Interviewer: What surface of the target, a HicB family protein from Chloroherpeton thalassium, does this antibody Fv cover at the start?

Designer: Mainly one helical face, where acidic side chains lie beside hydrophobic ones, plus a little of a nearby strand. The structures and binding changes we discuss all come from computation, not measurement.

Interviewer: The target sequence is MIPSLFFNKTYIIMKLIIEKDGEGYLAKIEGHENLFAFAYSEKEAIIELKNVVEMIMDYHLEQINEERIIRNRLISTVEKYAVQV

The starting design is VH: QVQLQESGPGLVKPSETLSLTCTVSGGLISRRYADWGWIRQPPGKGLEWIGSIDASGSTNYNPSLKSRVTISVDTSKNQFSLKMNSMTAADTAVYYCAREFTFYSGGSRFYAGNFLDYWGQGTLVTVSS VL: QSALTQPPSVSGAPGQRVAISCTGSSANTGRLGAVHWYQQLPRTAPKLLIYGASLRPSGVPDRFSGSQSGTSASLVITGLQPEDEADYFCQSYDYGSGVIVFGTGTKVTVL

Predicted starting complex, target first:
Amino acid sequence: MIPSLFFNKTYIIMKLIIEKDGEGYLAKIEGHENLFAFAYSEKEAIIELKNVVEMIMDYHLEQINEERIIRNRLISTVEKYAVQV
Amino acid sequence: QVQLQESGPGLVKPSETLSLTCTVSGGLISRRYADWGWIRQPPGKGLEWIGSIDASGSTNYNPSLKSRVTISVDTSKNQFSLKMNSMTAADTAVYYCAREFTFYSGGSRFYAGNFLDYWGQGTLVTVSS
Amino acid sequence: QSALTQPPSVSGAPGQRVAISCTGSSANTGRLGAVHWYQQLPRTAPKLLIYGASLRPSGVPDRFSGSQSGTSASLVITGLQPEDEADYFCQSYDYGSGVIVFGTGTKVTVL
């Protein structure tokens, strides 16, 4: 499941965790096991995590837009036949 | 909706070159985070990744096929293509084009860990004399 | 050829639960990335079913679920339906060879 970044809440608190991992750092968001990134500095690990989040969000937004297009076509088709009948 | 469609000859003679084109519609080949891939499946068998290309022309090939494969892209036509030289009967397969979407896995650096979310319907290529 | 190992077939009656394993090994030339799953209905192209080990794309029923621990992954189908009869392939990225690798495939039969 894509983490809670896709939940529409009035207020969402996302806790950033940075851990030493071997010779580098693991940046992650608490409670969202699919949102993490690794780099050899803390700053780079945070930047990579931002990139991971942006990529997942961009994919999710595409899926939402495709569902809206399909829904609009179905509604339009139903309305067309309802008017004809 | 992104749709992909393979086109090209279904019959190729041994030693000749296969040439296939994938036409992308409902989306742009220059889509951010997307690579464009070729996969094949011999009849009744499993899937084999051939290679991929991004919109800038950067390629990645299956090492077992690299010496005879060329993938190219034409962003103005929203198409990408596969050429495979020196075809043999062992290359008889259904050939698919697909969109690869970039996925970063945890505990790793940025890798081409793509999943294939849109596939063409496939085209059977038979290599026969 | 470096393929992920899957059982050749599994079967179940309608309404039952089936599970498909997908495993890599050190002989597969490296560590695996996240495992993705595809459904291939007879004479059709594969369709993305699960990505990122456990995420479902839009339109995939929640009776399909995935999990991964290291180089082992599993696809579970609960409430098995006749339309689930298909071939299922896992796929990952092999860091050692730098290529996309597919599993050997599993035929699911609905009895």

Numbering runs sequentially along each chain. Residues marked VH or VL are the binder's, and unmarked ones are the target's. Each round modifies the reference, meaning the best design so far.

We begin with VH Phe101 to Arg, VH Arg109 to Phe and VL Leu55 to Val. The old residues rest on Tyr59, lie against Phe38 and graze Asn34, respectively. Keep, cut, or indifferent?

Designer: Cut; predicted binding worsens. The variant has no reliable placement on the target. Losing the ring against Tyr59 may matter, but the three substitutions can't be separated.

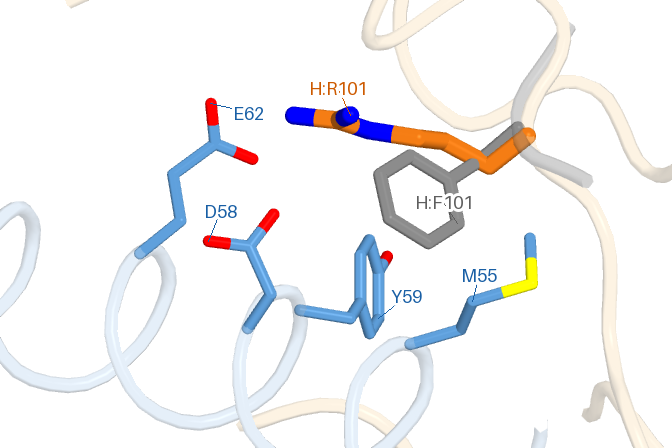
VH Phe101 to Arg, overlaid on the earlier pose near Met55, Asp58, Tyr59 and Glu62, with the old side chain gray, the new one orange and target residues blue. Each close-up shows one of several predicted models, with close polar atoms joined by dashes; the description keeps to bonds found in a majority of the models.

Interviewer: Next come VH Tyr33 to Trp and VH Ser105 to Ile. The tyrosine lies against Met55 and Asp58, and the serine brushes Phe36. Which way does affinity shift?

Designer: Downward, by prediction, and the binding mode becomes uncertain. Both replacements are bulkier, so either might crowd the interface.

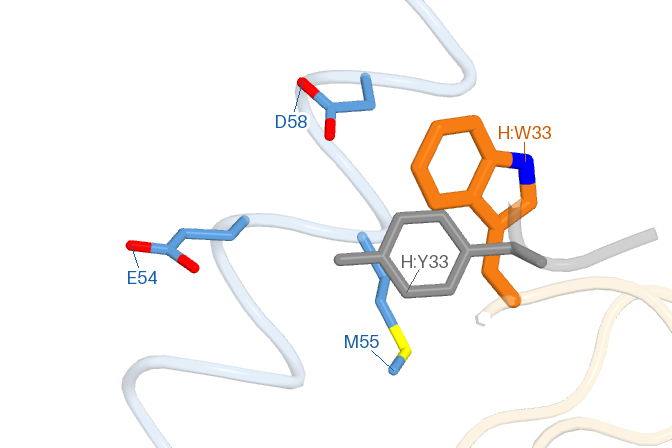
VH Tyr33 to Trp beside Glu54, Met55 and Asp58.

Interviewer: VH Thr102 just reaches Met55. VH Asp117 touches and hydrogen-bonds to Tyr59, close to the like charge of Glu62. Are VH Thr102 to Met and VH Asp117 to Val likely to strengthen binding?

Designer: No, they probably weaken it, and no clear pose emerges. Valine removes the charge repulsion but can't form a side-chain hydrogen bond, though the methionine could equally be responsible.

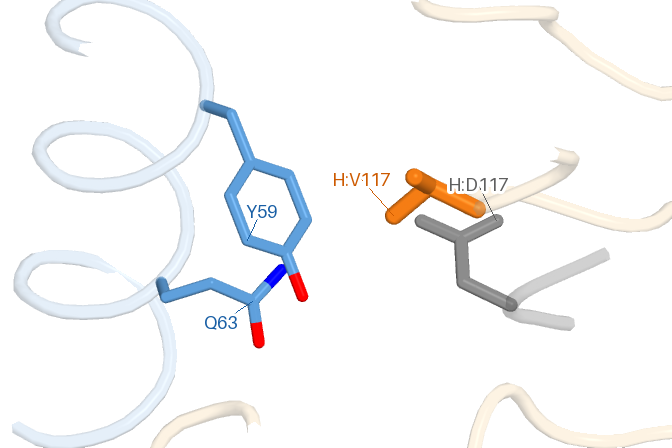
VH Asp117 to Val near Tyr59 and Gln63.

Interviewer: Is binding preserved with VH Phe103 to Ser, VH Ala112 to Leu and VL Leu32 to Tyr? None of the old residues has a steady target contact.

Designer: Preserved and improved, the prediction says, so this becomes the reference. The pose shifts, with VH Ser103 meeting Met55, VH Leu112 nestling against Asn34, Val52 and Ile56, and VL Tyr32 resting on Phe38. VH Ser105 gains a hydrogen bond to Glu48, VL Arg31 a salt bridge to Asp21, and VH Phe110 replaces VH Tyr104 against Val52. Broader coverage plausibly explains the gain, which belongs to the trio together.

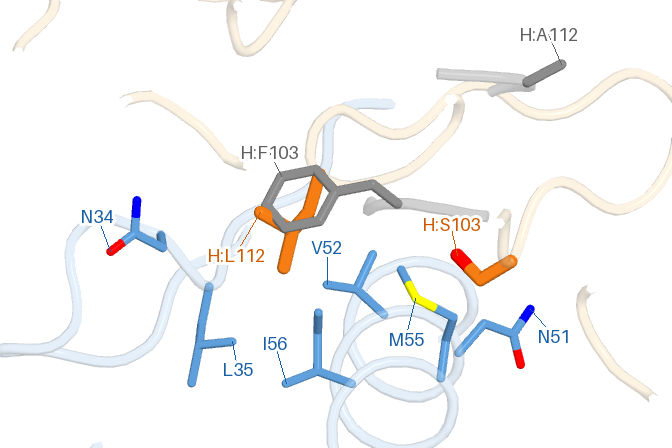
VH Phe103 to Ser and VH Ala112 to Leu near Asn34, Val52, Met55 and Ile56, with the old binder overlaid on the new pose.

Interviewer: Give me a call on VH Tyr111 to Phe, VH Tyr118 to Asp and VL Leu55 to Phe. The first tyrosine sits against Phe36, the second skims Gln63 and Glu66, and the leucine grazes Leu5.

Designer: Cut; modelled binding worsens sharply, with no dependable pose. An aspartate near Glu66 could be repelled, but it isn't tested alone.

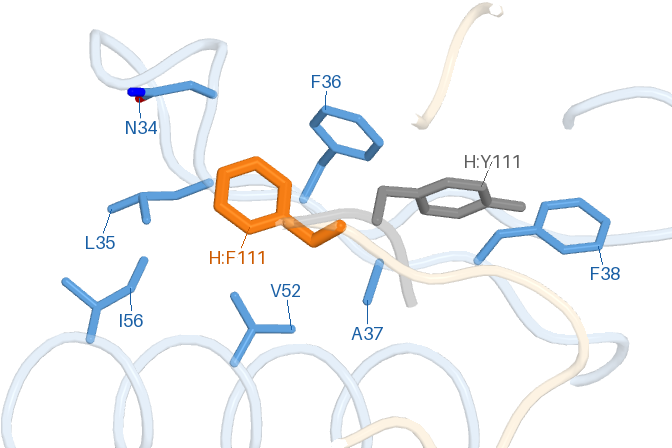
VH Tyr111 to Phe near Phe36, Ala37, Phe38 and Val52.

Interviewer: VH Arg31, in the first heavy-chain loop, forms salt bridges with Asp58 and Glu62. Predict the direction for VH Arg31 to Ser.

Designer: Steeply downward; affinity likely drops, and the binder has no convincing placement. Serine has neither the charge nor the reach to pair with those carboxylates, which suggests the bridges are an anchor.

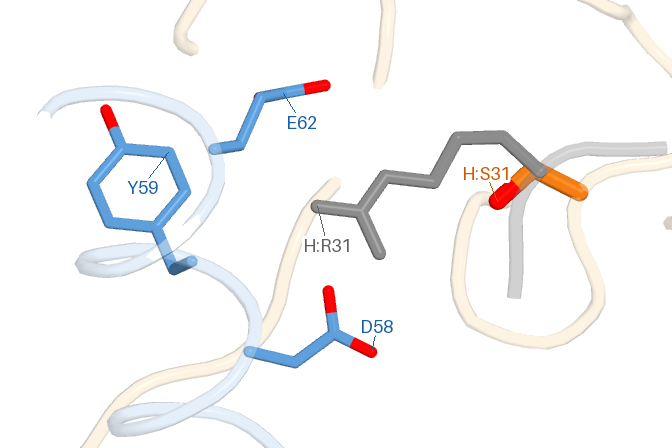
VH Arg31 to Ser, overlaid on the earlier pose near Asp58, Tyr59 and Glu62.

Interviewer: Are VH Tyr33 to Lys, VH Ser108 to Gly and VH Leu112 to Tyr likely to strengthen binding? The tyrosine covers Glu54, Met55 and Asp58, the serine touches Glu48, and the leucine meets Asn34, Val52 and Ile56.

Designer: No, they probably weaken it greatly, leaving the pose unresolved. Lysine suits the nearby acids in charge but gives up a ring over Met55, and tyrosine may overfill the leucine's niche.

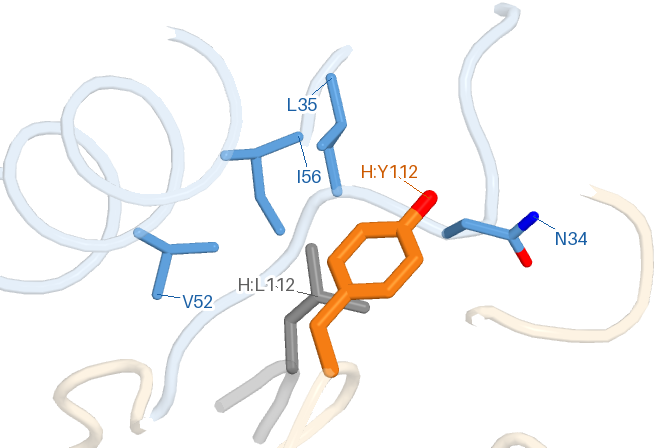
VH Leu112 to Tyr among Asn34, Leu35, Val52 and Ile56.

Interviewer: Does binding survive VH Ser108 to Thr alone, where the serine touches Glu48?

Designer: Yes, it's essentially preserved in the prediction, and the reference stays. Threonine keeps the contact and hydrogen-bonds to Glu48, while VH Ser105 loses its bond there. One seems to offset the other.

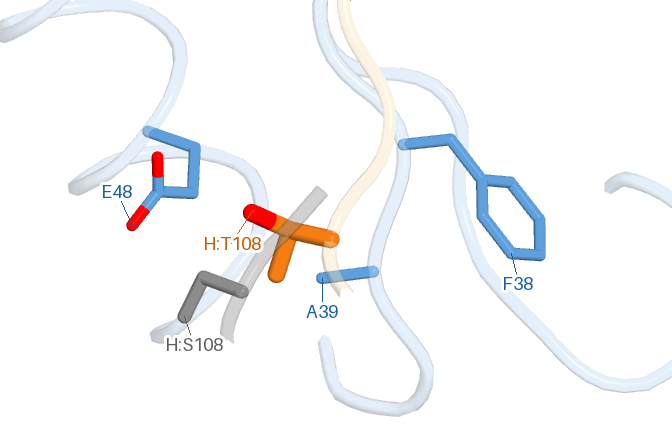
VH Ser108 to Thr near Phe38, Ala39 and Glu48.

Interviewer: What's your call on VH Tyr33 to Asp with VH Phe115 to Gly? The tyrosine still covers Glu54, Met55 and Asp58, and the phenylalanine leans on Tyr59.

Designer: Cut; computed binding is far worse, and no trustworthy complex appears. Two rings leave the helix and a negative charge arrives among acids, any of which could hurt.

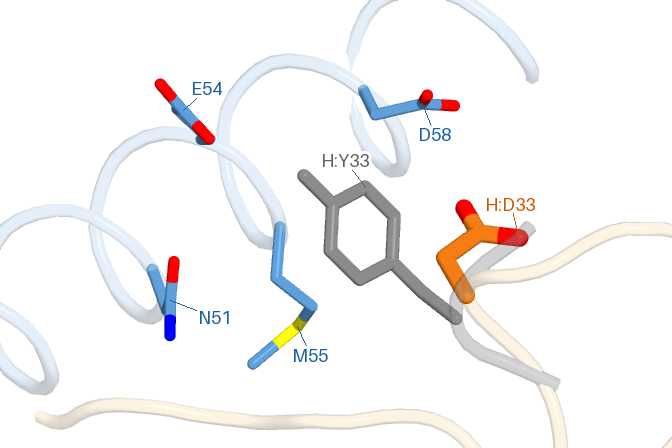
VH Tyr33 to Asp, overlaid on the earlier pose near Asn51, Glu54, Met55 and Asp58.

Interviewer: Which direction for VH Tyr111 to Ser with VH Asp117 to Tyr? The old tyrosine contacts Phe36, and the aspartate bonds to Tyr59 near Glu62.

Designer: Upward; affinity likely rises, and this is the new reference. VH Ser111 touches Ala37 and hydrogen-bonds to Glu48. VH Tyr117 lies along Tyr59 and Gln63, bonding to the latter. VH Arg32 gains a bridge to Asp58, VH Tyr33 trades its Asp58 contact for a bond to Asn51, and VH Phe110 leaves Val52. Unlike the earlier valine, tyrosine removes the repulsion while still offering a hydrogen bond, though the serine may share the credit.

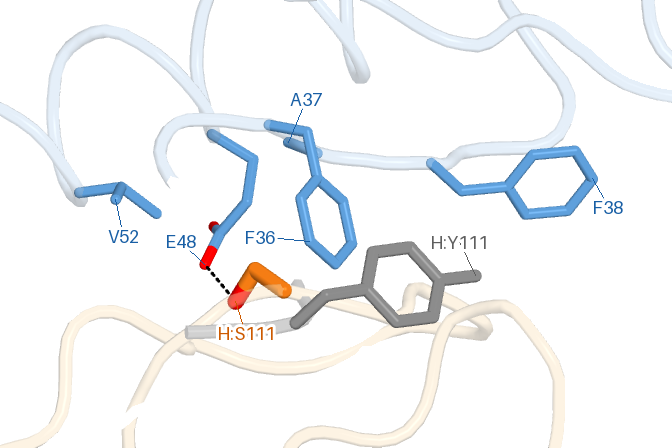
VH Tyr111 to Ser near Phe36, Ala37, Phe38 and Glu48.

Interviewer: Would VH Tyr33 to Arg, VH Tyr117 to Ala and VL Pro57 to Tyr strengthen binding? VH Tyr33 bonds to Asn51 and Glu54 and covers Met55, VH Tyr117 engages Tyr59 and Gln63, and the proline brushes Tyr59.

Designer: No, they probably weaken it a great deal, and the placement is unreliable. Stripping two well-connected tyrosines from the helix is a plausible cause.

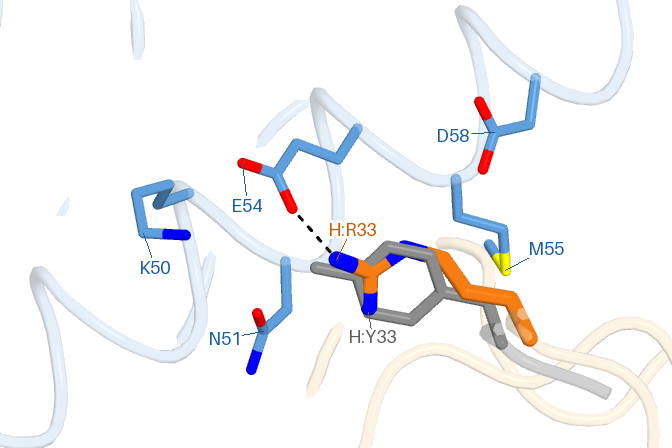
VH Tyr33 to Arg near Asn51, Glu54, Met55 and Asp58.

Interviewer: VL Arg31, in the first light-chain loop, pairs with Asp21 on a strand. Is binding preserved with VL Arg31 to Ile?

Designer: No, it's predicted to be greatly reduced, with no settled pose. Isoleucine can't make the salt bridge, which appears to secure this edge of the interface.

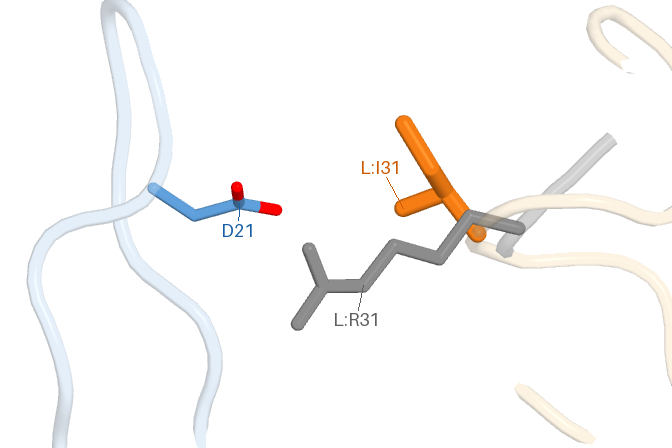
VL Arg31 to Ile beside Asp21.

Interviewer: VH Ser103, in the third heavy-chain loop, hydrogen-bonds to Glu48 and fits against Asn51, Val52 and Met55. Keep or cut VH Ser103 to Tyr?

Designer: Cut; predicted binding falls steeply. Tyrosine touches Glu48 and Asn51 but loses the hydrogen bond. VH Arg32 also lets go of Asp58, and VH Tyr33 of Asn51. The ring is probably too large to let its neighbours sit close.

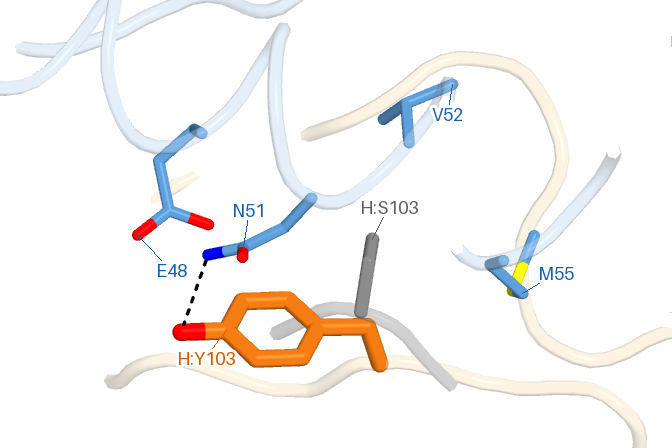
VH Ser103 to Tyr among Glu48, Asn51, Val52 and Met55.

Interviewer: VL Gly33 has no steady target contact. Where does VL Gly33 to Thr send affinity?

Designer: Upward, with a large predicted gain, making it the reference. The threonine only grazes Phe36. VH Arg109 moves from Ala39 to Ile47 and VH Phe115 reaches Met55, while VH Ser103 leaves Met55 and VH Ser111 leaves Ala37. These contacts don't explain so large a gain; replacing glycine may stiffen the loop.

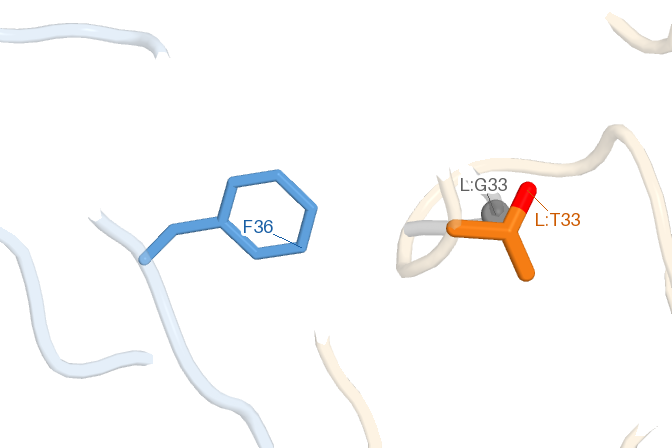
VL Gly33 to Thr beside Phe36.

Interviewer: VL Tyr32 bonds to Asp21 and lies against Leu26 and Phe38, while VL Ser54 bonds to Asn34. Are VL Tyr32 to Arg and VL Ser54 to Arg likely to strengthen binding?

Designer: No, they probably weaken it. VL Arg32 bridges Asp21 and Glu23 and keeps Phe38, but loses Leu26. VL Arg54 merely skims Asn34. VL Arg31 gains a bridge to Glu19 but nears the like-charged Lys28, and VH Arg109 loses Glu44 and Ile47. The new salt bridges apparently don't repay the lost fit.

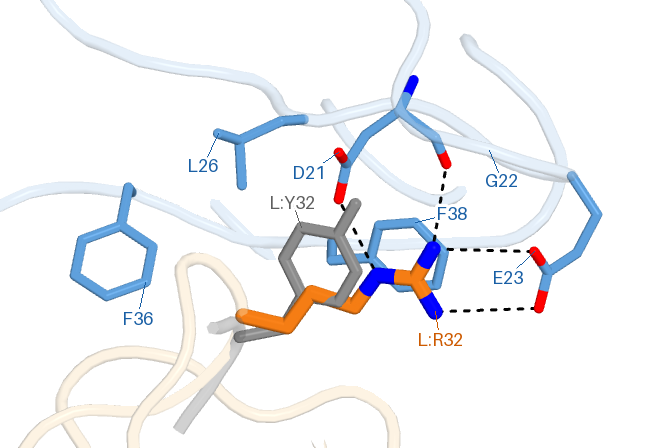
VL Tyr32 to Arg near Asp21, Glu23, Leu26 and Phe38.

Interviewer: VH Phe110 rests on Phe38, and their backbones share a hydrogen bond. Is binding preserved with VH Phe110 to Ile?

Designer: No, it's reduced in the prediction. Isoleucine makes only glancing contact with Phe36, Ala37 and Phe38, and the backbone bond goes. VH Ser103 loses its bond to Asn51, and VH Ser111 its bond to Glu48. The ring probably helps seat the whole loop.

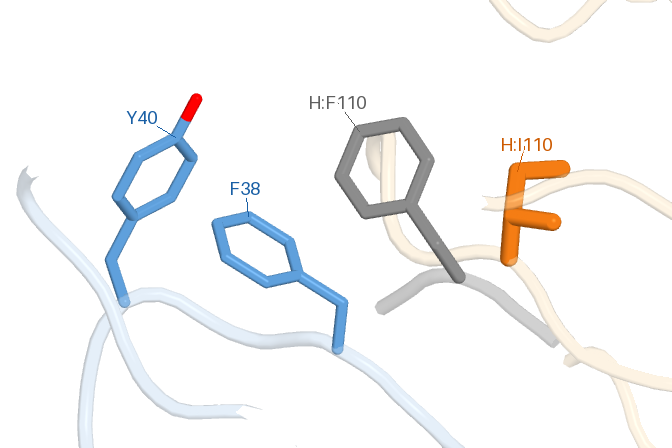
VH Phe110 to Ile near Phe38 and Tyr40.

Interviewer: Give me a call on VH Ser103 to Val with VL Tyr32 to Phe. The serine bonds to Glu48 and Asn51 and touches Val52; the tyrosine bonds to Asp21 and covers Leu26 and Phe38.

Designer: Cut; expected binding is far worse, and the pose is in doubt. Each substitution removes a hydroxyl that likely serves a carboxylate, so either could be the cause.

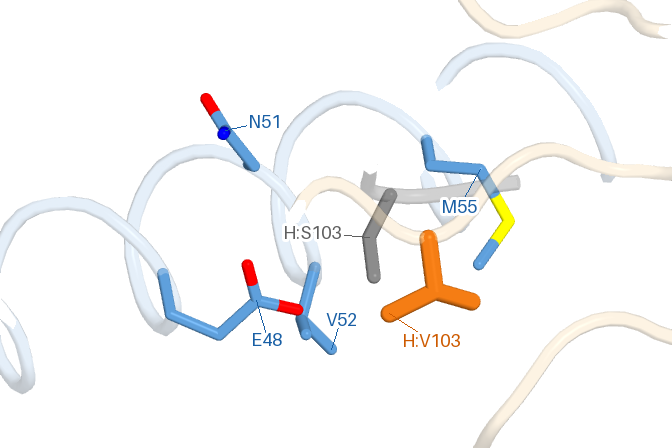
VH Ser103 to Val, overlaid on the earlier pose near Glu48, Asn51, Val52 and Met55.

Interviewer: VL Ser58 hydrogen-bonds to Glu67. Predict the direction for VL Ser58 to Met.

Designer: Neither direction; affinity is likely unchanged, so the reference stands. Methionine lies against Gln63 and Glu67, perhaps making up for the lost bond.

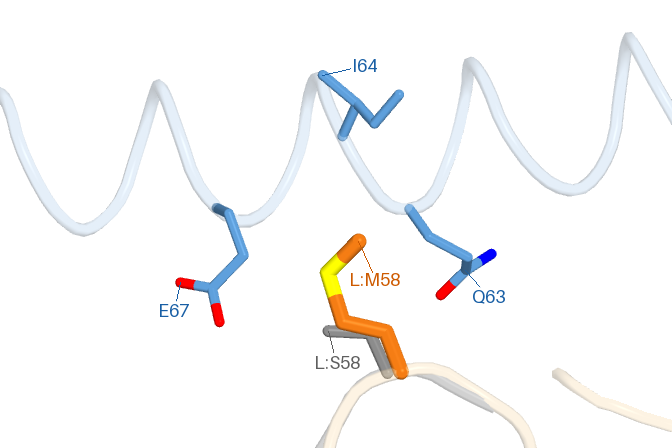
VL Ser58 to Met near Gln63, Ile64 and Glu67.

Interviewer: Which design is best overall?

Designer: The one carrying VH Ser103, Ser111, Leu112 and Tyr117 with VL Tyr32 and Thr33. It has a confidently modelled interface and is predicted to bind far better than the start.

Its sequence is VH: QVQLQESGPGLVKPSETLSLTCTVSGGLISRRYADWGWIRQPPGKGLEWIGSIDASGSTNYNPSLKSRVTISVDTSKNQFSLKMNSMTAADTAVYYCAREFTSYSGGSRFSLGNFLYYWGQGTLVTVSS VL: QSALTQPPSVSGAPGQRVAISCTGSSANTGRYTAVHWYQQLPRTAPKLLIYGASLRPSGVPDRFSGSQSGTSASLVITGLQPEDEADYFCQSYDYGSGVIVFGTGTKVTVL

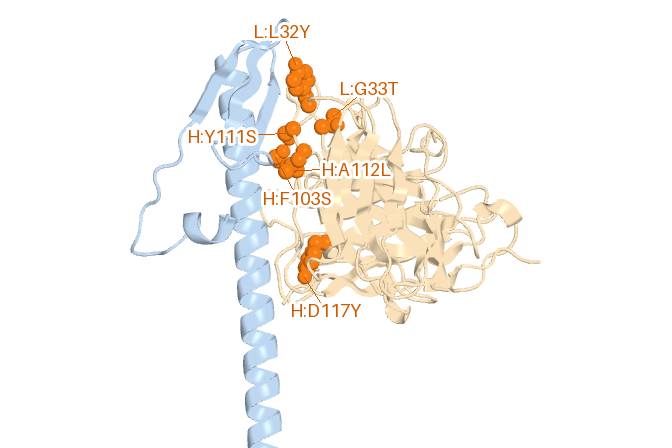
The final complex, with the target pale blue, the binder pale orange and side chains that differ from the start as orange spheres.

Interviewer: What does this target want from a binder?

Designer: The predictions favor arginines facing its acids. Single substitutions support VH Arg31 at Asp58 and Glu62, and VL Arg31 at Asp21. VH Arg32, Arg99 and Arg109 add further modelled salt bridges.

They also favor rings on the hydrophobic patches: VH Tyr33, Phe101, Phe115 and Tyr117 around Met55 and Tyr59, and VH Phe110 and VL Tyr32 at Phe38. Of these, only VH Phe110 is tested alone. Near Glu48 they favor small hydroxyl side chains, most clearly VH Ser103, and they strongly prefer threonine to glycine at VL position 33. VH position 108 and VL position 58 tolerate some change.

They argue against bulk at VH position 103, against removing the anchoring arginines and, less directly, against adding acids opposite the helix. However acidic the target looks, every variant that trades an interface ring for a positive charge is predicted to bind worse.